What a Small Helical Binder Needs at a Tryptophan- and Tyrosine-Rich Site

The target is an F-box domain-containing protein from Caenogastropoda, and the binder is a minibinder of 79 residues.
Target sequence: MLPALQKLCLRKGQGFTANGLAMFLSSLNLKLLHHLDLSECASLQDNAVQAVTQQCGSCLKTLNLSWCWDVTDVGLTAIVDKCSRLKELHLVGLHRVMGSCLDRIPEEMPCLKHMDLQQCNLINDAIIEDAVRRKPDLVVLNYYGRCSYINNTSKRLIR
Starting binder sequence: GLLAAFAELERQNPGLTPEEAKALANDEYKRQTQEVYARAKAKGEPKPSAEDKAELAQLLRDMDEIRRMIEENHRRAQQ

Predicted structure:
């Protein structure tokens, strides 16, 4: 049995087929993984996200899937379902994600503090605004890297 | 646009595997979407305009076409 990894960075993991990447990730011992960066892995698909989160979801604190353009709401749902201890989630440029499951973040992801949704053009702003209202400690980056808040007075200088 | 840029990338890089072609397409798609967002941001509005969103939607359709082309070329190479 391979030693359990606590951090894995496979940024711009090129040269994999979708199946090859899923198989490679499944061959690793990820049970104690805290930090996972798969950003710009062009072959990453929802099934690999589902498999990885099943293995490491309960321990994972930081997840970066930015520019994994084959990832859809199916993969995002797996994250919301499995990653209850996640603190940071980076999803920049996921052009196929509509984010319907994000309304469950206040209940399912109590530890989440930062979510980067820059360039996720299909996500309805109302879903984000509702999540931030129901979870005030959550900071969400929107279109241009600005925080999305419900800010109703100058006394609340959360930006 | 994106289709023309990808066609040029393919001409400059003969013999690409489907995975390599997809990676090049993804890089170019990212570059062009970031240009749209940079122009949109320069307008000073809080989010992209309807025109900017139309450009982004066209880029996505072009990526779908490129993906289909890569899959078709791979299928023919297997025959």
């Amino acid at each position: 049995m391979l030693p359990a990894l606590q951090k894995l960075c496979l940024r711009k993991g090129q040269g994999f087929t979708a199946n090859g990447l899923a198989m490679f990730l499944s061959s690793l011992n990820l049970k104690l993984l805290h930090h996972l960066d798969l950003s710009e892995c062009a072959s990453l698909q929802d099934n690999a996200v589902q498999a990885v989160t099943q293995q490491c979801g309960s321990c994972l604190k930081t997840l970066n899937l930015s520019w994994c353009w084959d990832v859809t709401d199916v993969g995002l749902t797996a994250i919301v379902d499995k990653c209850s201890r996640l603190k940071e989630l980076h999803l920049v440029g996921l052009h196929r994600v509509m984010g319907s499951c994000l309304d469950r973040i206040p209940e399912e992801m109590p530890c989440l503090k930062h979510m980067d949704l820059q360039q996720c053009n299909l996500i309805n702003d109302a879903i984000i605004e509702d999540a931030v209202r129901r979870k005030p400690d959550l900071v969400v980056l929107n279109y241009y890297g600005r925080c999305s808040y419900i800010n109703n007075t100058s006394k609340r200088l959360i930006r | 646009g994106l289709l023309a840029a990808f066609a040029e990338l393919e001409r400059q890089n003969p013999g690409l595997t489907p995975e390599e072609a997809k990676a090049l397409a993804n890089d170019e798609y990212k570059r062009q979407t970031q240009e749209v967002y940079a122009r949109a941001k320069a307008k000073g509005e809080p989010k992209p305009s309807a025109e900017d969103k139309a450009e982004l939607a066209q880029l996505l359709r072009d990526m779908d076409e490129i993906r289909r082309m890569i899959e078709e070329n791979h299928r023919r190479a297997q025959q």

This document describes modelled structures and predicted binding effects; nothing in it has been measured. Each mutant is built from the best design so far and replaces it only if its predicted binding is stronger.

The target's site is mostly loops. W67, W69, H95, Y143 and Y144 offer aromatic surface, E40, D70 and D125 carry negative charge, and K12 and R96 carry positive charge. The starting binder covers this surface with helix 2, a following loop and helix 3. Its E19 sits by the target's F16 and T17, its K22 and R67 pair with D70, its K30 pairs with E40, and its Y37 lies against Q119 and Y144.

1. What happens when two acids on binder helix 2 swap lengths, E19D with D27E?
Prediction: the mutant is expected to be a far weaker binder, so the starting design remains the best design so far. E19 rests against the target's F16 and T17, and D19 holds no lasting contact. D27 forms a salt bridge with K12, which E27 lacks, while staying near the like-charged E40. The whole pose shifts, and the binder's K22 and R67 both leave W69. Charge is unchanged, so side-chain length probably matters here, though the two mutations cannot be separated.

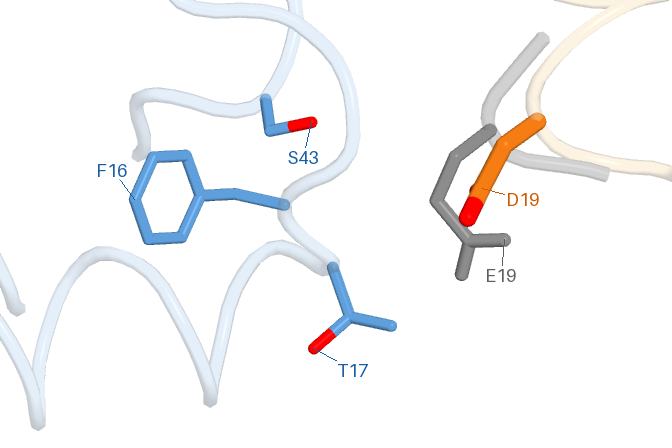
Close-up of E19D, with the old side chain gray, the new one orange and the target's F16, T17 and S43 blue. Here and below, any dashes link polar atoms that lie close in one sampled model; the text counts only contacts that most of the models share.

2. Can valine serve at two helix positions, A40V on helix 2 and L60V on helix 3?
Prediction: predicted binding is weaker, and the starting design is kept. A40 touches the target's Y144, but V40 has no stable contact. V60 still rests against H95, as L60 does. Elsewhere the binder's Y37 gains hydrogen bonds to N121 and the backbone of Y143, while Y29 loses its hydrogen bond to H95 and Q34 leaves W67. Gains and losses are mixed, so the contacts do not settle which mutation is responsible.

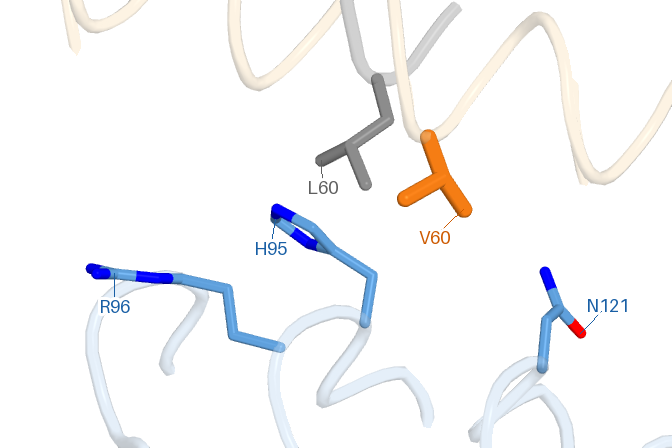
Close-up of L60V with the target's H95, R96 and N121.

3. How does the top of binder helix 2 respond to losing both acids, through E19F and D27S?
Prediction: a far weaker binder is expected, and the starting design stays in place. Before the change, E19 lies against the target's F16 and T17, and D27 pairs with K12. The mutant has no reliably modelled placement, so its new contacts cannot be read. Removing D27's charge rules out the salt bridge with K12, which may contribute, but the share of each mutation is unknown.

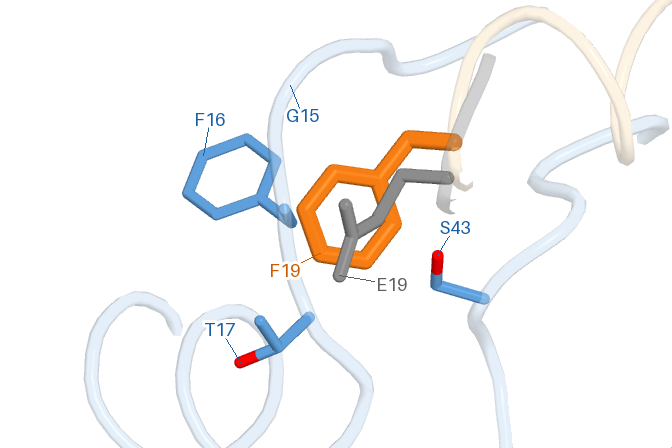
Close-up of E19F with the target's G15, F16, T17 and S43.

4. What if helix 2 gains a larger greasy residue and loses an aromatic one, A23L with Y37S?
Prediction: predicted binding is far weaker, so the best design so far is unchanged. L23 touches the target's Q14, just as A23 does. Y37 covers Q119 and Y144, whereas S37 keeps only a hydrogen bond to Q119, and the binder's K47 also leaves Y143. Serine is too small to replace tyrosine's broad aromatic face, a likely part of the loss, although A23L is not cleared.

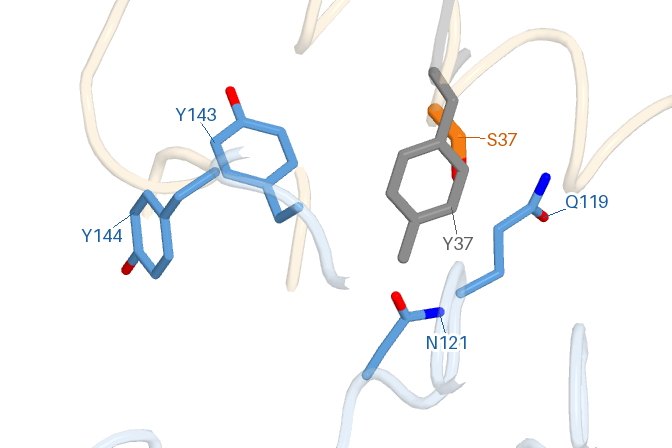
Close-up of Y37S with the target's Q119, N121, Y143 and Y144.

5. Are two positive charges on the binder replaceable, with K30N on helix 2 and R67L on helix 3?
Prediction: the mutant is expected to bind far more weakly, and the starting design carries on. K30 forms a salt bridge with the target's E40 and lies along W67; R67 pairs with D70 and covers W69, despite sitting near the like-charged R96. No trustworthy pose emerges for the mutant. Neither asparagine nor leucine can supply the lost positive charge, which plausibly hurts beside these acids.

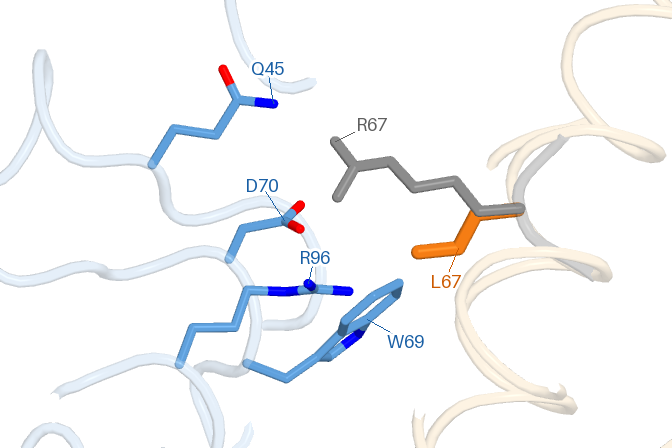
Close-up of R67L, with the variant laid onto the earlier design's pose and the target's Q45, W69, D70 and R96 shown.

6. What does R67L do when paired with a charge reversal on helix 2, D27K?
Prediction: predicted binding is far weaker again, and the starting design is retained. D27 pairs with the target's K12, and R67 pairs with D70 while resting on W69. The mutant's interface cannot be modelled with confidence. K27 would bring a positive charge towards K12, and L67 cannot pair with D70, so lost charge matching is a reasonable explanation for the pair, not for either mutation alone.

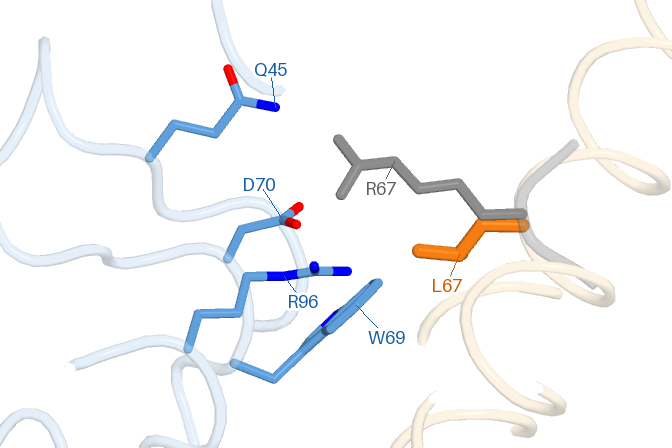
Close-up of R67L with the target's Q45, W69, D70 and R96.

7. Can arginine stand in for lysine on helix 2, and an acid for proline in the loop, as K22R and P48D?
Prediction: the mutant is expected to be a weaker binder, so nothing is carried forward. K22 reaches the target's D70 and the backbone of A42, and also lies against A42 and W69; R22 holds none of these contacts steadily. P48 rests on Y143 and Y144, and D48 does not. The backbone of the binder's P46 gains a hydrogen bond to Y144. Arginine keeps the charge, so charge alone seems insufficient at position 22, while the acid may suit the tyrosine surface poorly.

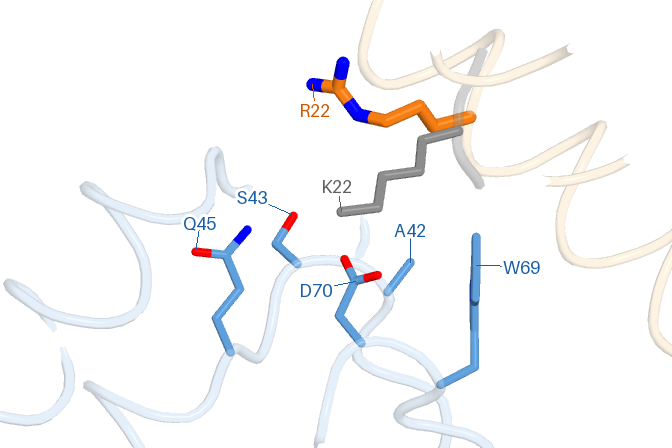
Close-up of K22R with the target's A42, S43, Q45, W69 and D70.

8. What if position 22 loses its charge while position 34 gains one, through K22N and Q34K on helix 2?
Prediction: weaker predicted binding, with the starting design still the best design so far. N22 makes no dependable contact, giving up K22's salt bridge with the target's D70 and its contacts at A42 and W69. Q34 rests on W67, while K34 only grazes W67 and Q119. The binder's Y29 gains W69, but E19 leaves F16. Asparagine is shorter and uncharged, so losing the link to D70 probably costs binding.

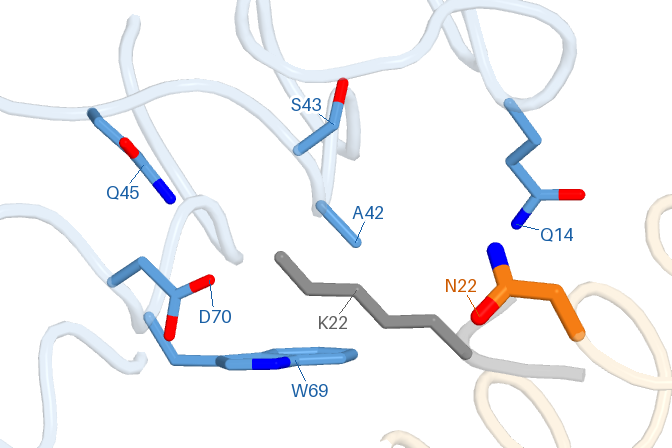
Close-up of K22N with the target's Q14, A42, S43, Q45, W69 and D70.

9. Do two opposite charges on helix 2 tolerate being exchanged, as E19K and K30E?
Prediction: a far weaker binder is expected, and the starting design holds its place. E19 lies by the target's F16 and T17, and K30 pairs with E40 beside W67. The mutant's placement is too uncertain to list new contacts. E30 would face E40 with the same charge, so repulsion is a plausible contributor, with E19K's effect unresolved.

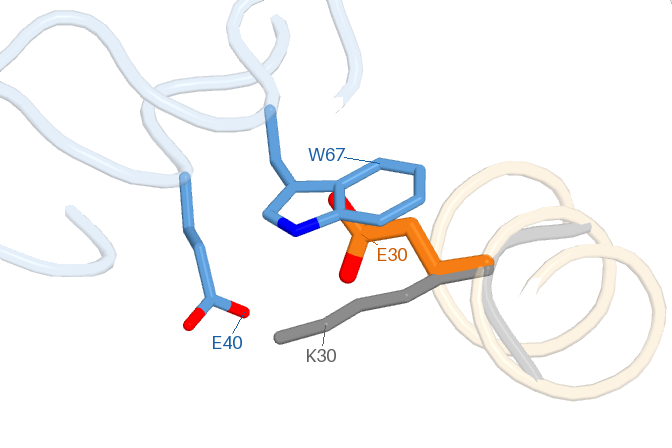
Close-up of K30E, with the variant laid onto the earlier design's pose and the target's E40 and W67 shown.

10. Could greasy side chains replace two lysines, with K30M on helix 2 and K47V in the loop?
Prediction: predicted binding is far weaker, and the starting design continues. The binder adopts a different pose. K30's partners are the target's E40 and W67, but M30 lands against N121 and Y143. K47 pairs with D125 and touches Y143, whereas V47 ends up against A42. Both new side chains are uncharged, so losing two salt bridges may help explain the displaced pose.

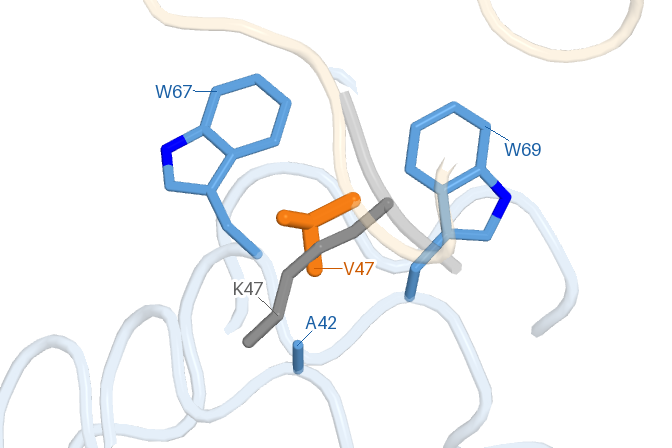
Close-up of K47V, with the old binder laid onto the new pose and the target's A42, W67 and W69 shown.

11. How do a new positive charge and a new negative charge fare on helix 2, as Q34R and Y37D?
Prediction: the mutant is expected to be a weaker binder, so the starting design is kept. R34 still lies against the target's W67. D37 keeps Q119 but loses Y144, which Y37 covers. The binder's K22 and R67 leave W69, K47 leaves Y143, and Y29 gains W69. Aspartate lacks tyrosine's aromatic surface, a probable part of the loss.

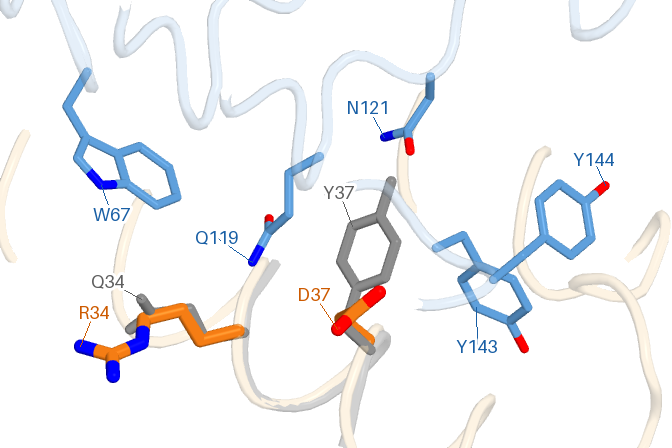
Close-up of Y37D and Q34R with the target's W67, Q119, N121, Y143 and Y144.

12. What follows from trimming two side chains in the middle of helix 2, Y29G and Q34T?
Prediction: predicted binding is stronger, and this mutant becomes the best design so far. Y29 touches the target's W67 and H95 and hydrogen-bonds to H95; G29 merely brushes W69. Q34 gives up W67, and T34 forms a hydrogen bond to Q119, as does the neighbouring binder residue T33. K22 and R67 lose contact with W69. The new polar contacts at Q119 may help, but the contact changes do not fully explain a gain that comes with so much lost aromatic contact.

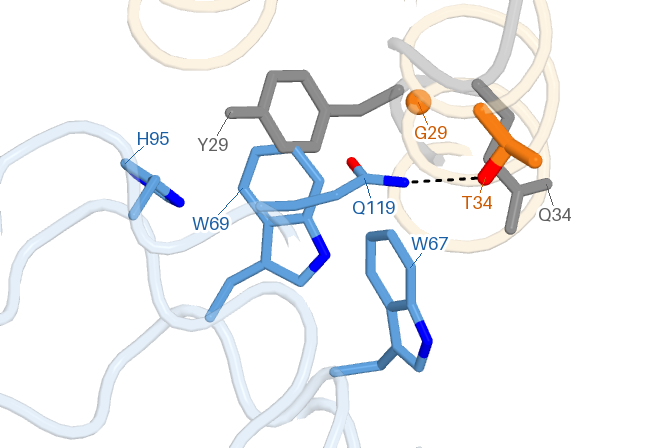
Close-up of Q34T and Y29G with the target's W67, W69, H95 and Q119.

13. In this new background, what do A23E and Y37A do on helix 2?
Prediction: a weaker binder is expected, so the mutant from paragraph 12 stays. A23 scarcely meets the target's A42, while E23 touches Q14 and hydrogen-bonds to the backbone of G15. Y37 covers Q119, Y143 and Y144; A37 retains only Q119. The binder's L56 gains Y143 and the backbone of K47 gains a hydrogen bond to Y144, but E19 leaves F16. Alanine's small size likely leaves the tyrosine surface less well covered.

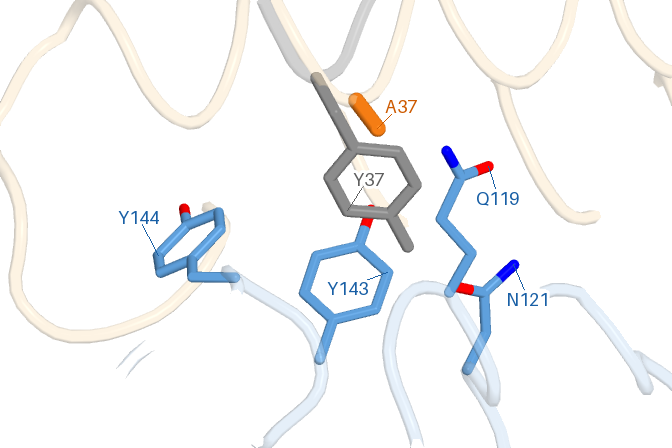
Close-up of Y37A with the target's Q119, N121, Y143 and Y144.

14. What if valine enters both helices, T33V on helix 2 and L60V on helix 3?
Prediction: predicted binding is stronger, and this mutant takes over as the best design so far. T33's hydrogen bond to the target's Q119 disappears, and V33 instead rests against W69 and H95. L60 touches both W69 and H95, while V60 keeps H95. Greasy V33 may suit the aromatic surface, but the gain belongs to the pair.

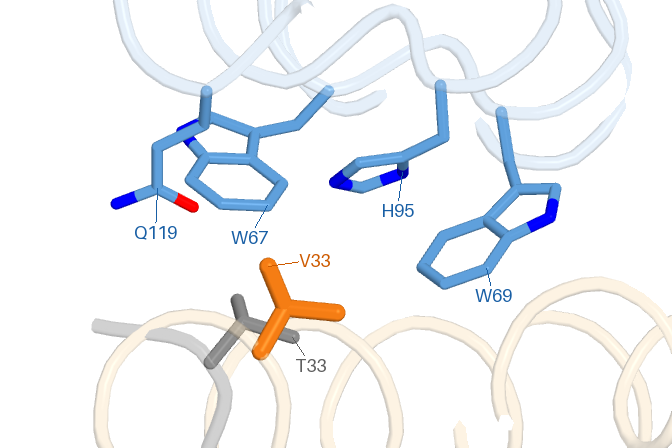
Close-up of T33V with the target's W67, W69, H95 and Q119.

15. Does more hydrogen-bonding capacity on helix 2 help, through A23Q and N26H?
Prediction: the mutant is expected to bind more weakly, and the design from paragraph 14 remains. Q23 touches the target's Q14 and A42 and hydrogen-bonds to the backbone of E40 and A42. H26 keeps A42 and W69, adding W67 and a hydrogen bond to its backbone. Yet the binder's Y37 and P48 both leave Y144, and V33 moves from W69 to W67. Those losses may outweigh the local gains, though the contacts alone cannot prove it.

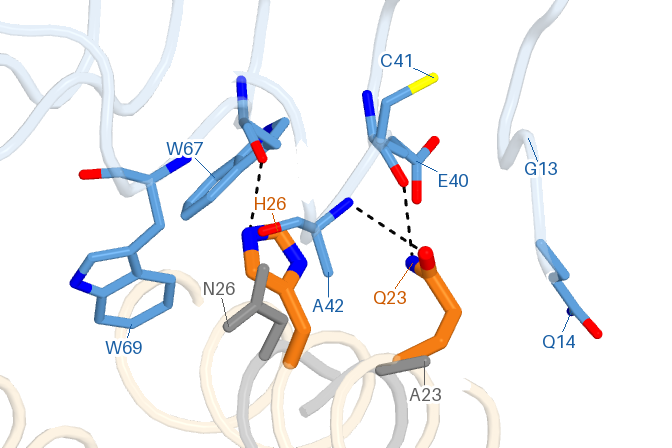
Close-up of N26H and A23Q with the target's G13, Q14, E40, C41, A42, W67 and W69.

16. What happens if position 33 returns to threonine while helix 3 loses a lysine, V33T with K53Q?
Prediction: predicted binding is far weaker, so the paragraph 14 design is retained. T33 keeps the target's W69 and H95 and regains a hydrogen bond to Q119. K53 touches and hydrogen-bonds to Y143, whereas Q53 only skims N121. The binder's K22 also loses A42 and its salt bridge with D70. Since T33 keeps its contacts, the losses around K53 and K22 look more telling, but the mutations are not separated.

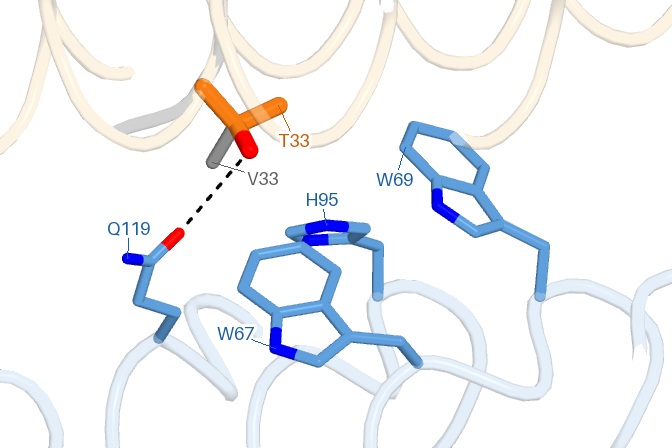
Close-up of V33T with the target's W67, W69, H95 and Q119.

17. And if V33T is paired with N26H on helix 2 instead?
Prediction: the mutant is expected to bind about equally well, and the best design so far is not replaced. H26 lies against the target's A42 and W69, just as N26 does. T33 keeps W69 and H95 and adds a hydrogen bond to Q119. The largely preserved contacts fit the unchanged prediction, although opposing effects could also cancel.

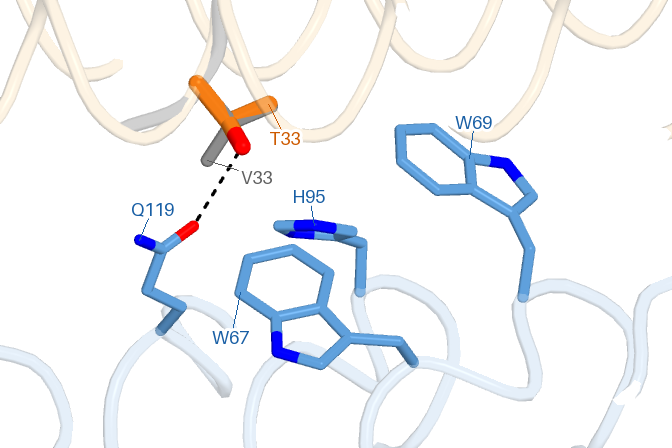
Close-up of V33T beside N26H, with the target's W67, W69, H95 and Q119.

The overall best is the mutant from paragraph 14, which carries Y29G, T33V, Q34T and L60V. It is expected to be a far stronger binder than the starting design, and its interface is modelled with confidence.
Final binder sequence: GLLAAFAELERQNPGLTPEEAKALANDEGKRQVTEVYARAKAKGEPKPSAEDKAELAQLVRDMDEIRRMIEENHRRAQQ

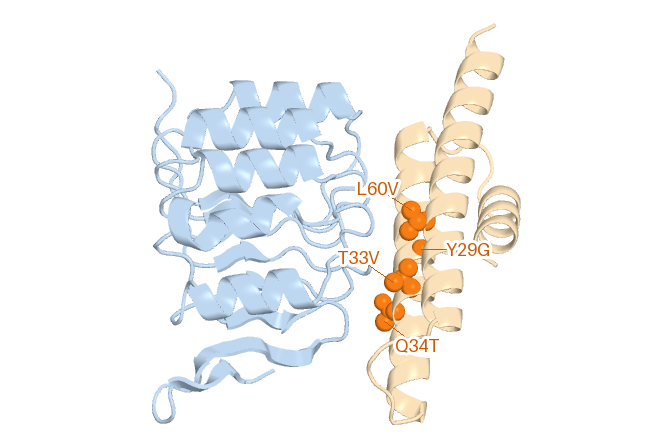
The whole final complex, with the target pale blue, the binder pale orange and the side chains that differ from the start shown as orange spheres.

What does this target want from a binder? The predictions favor positive side chains facing its acids: K22 and R67 towards D70, and K30 towards E40. Every replacement tried at these positions weakens predicted binding, even K22R, though always alongside another mutation. They also favor keeping E19 near F16 and T17, and D27 nearby, although D27's salt bridge with K12 is absent from the final model.

At the tyrosine end, a broad aromatic residue at position 37 is favored: serine, aspartate and alanine all lose contact with Y144 in mutants predicted to be weaker. P48 and K53 also serve this surface, but each is tested only once, in a pair. Around W69, H95 and Q119, compact side chains work in the best design: V33, T34 and V60, beside G29. Valine at 33 is not clearly essential, since threonine also appears in a mutant predicted to bind about equally well.

The predictions advise against removing or reversing the charges that face D70 and E40, shrinking Y37, or judging a mutation by its new hydrogen bonds alone. Because the mutations are tested in pairs, each of these lessons is a guide for the next design rather than a settled rule.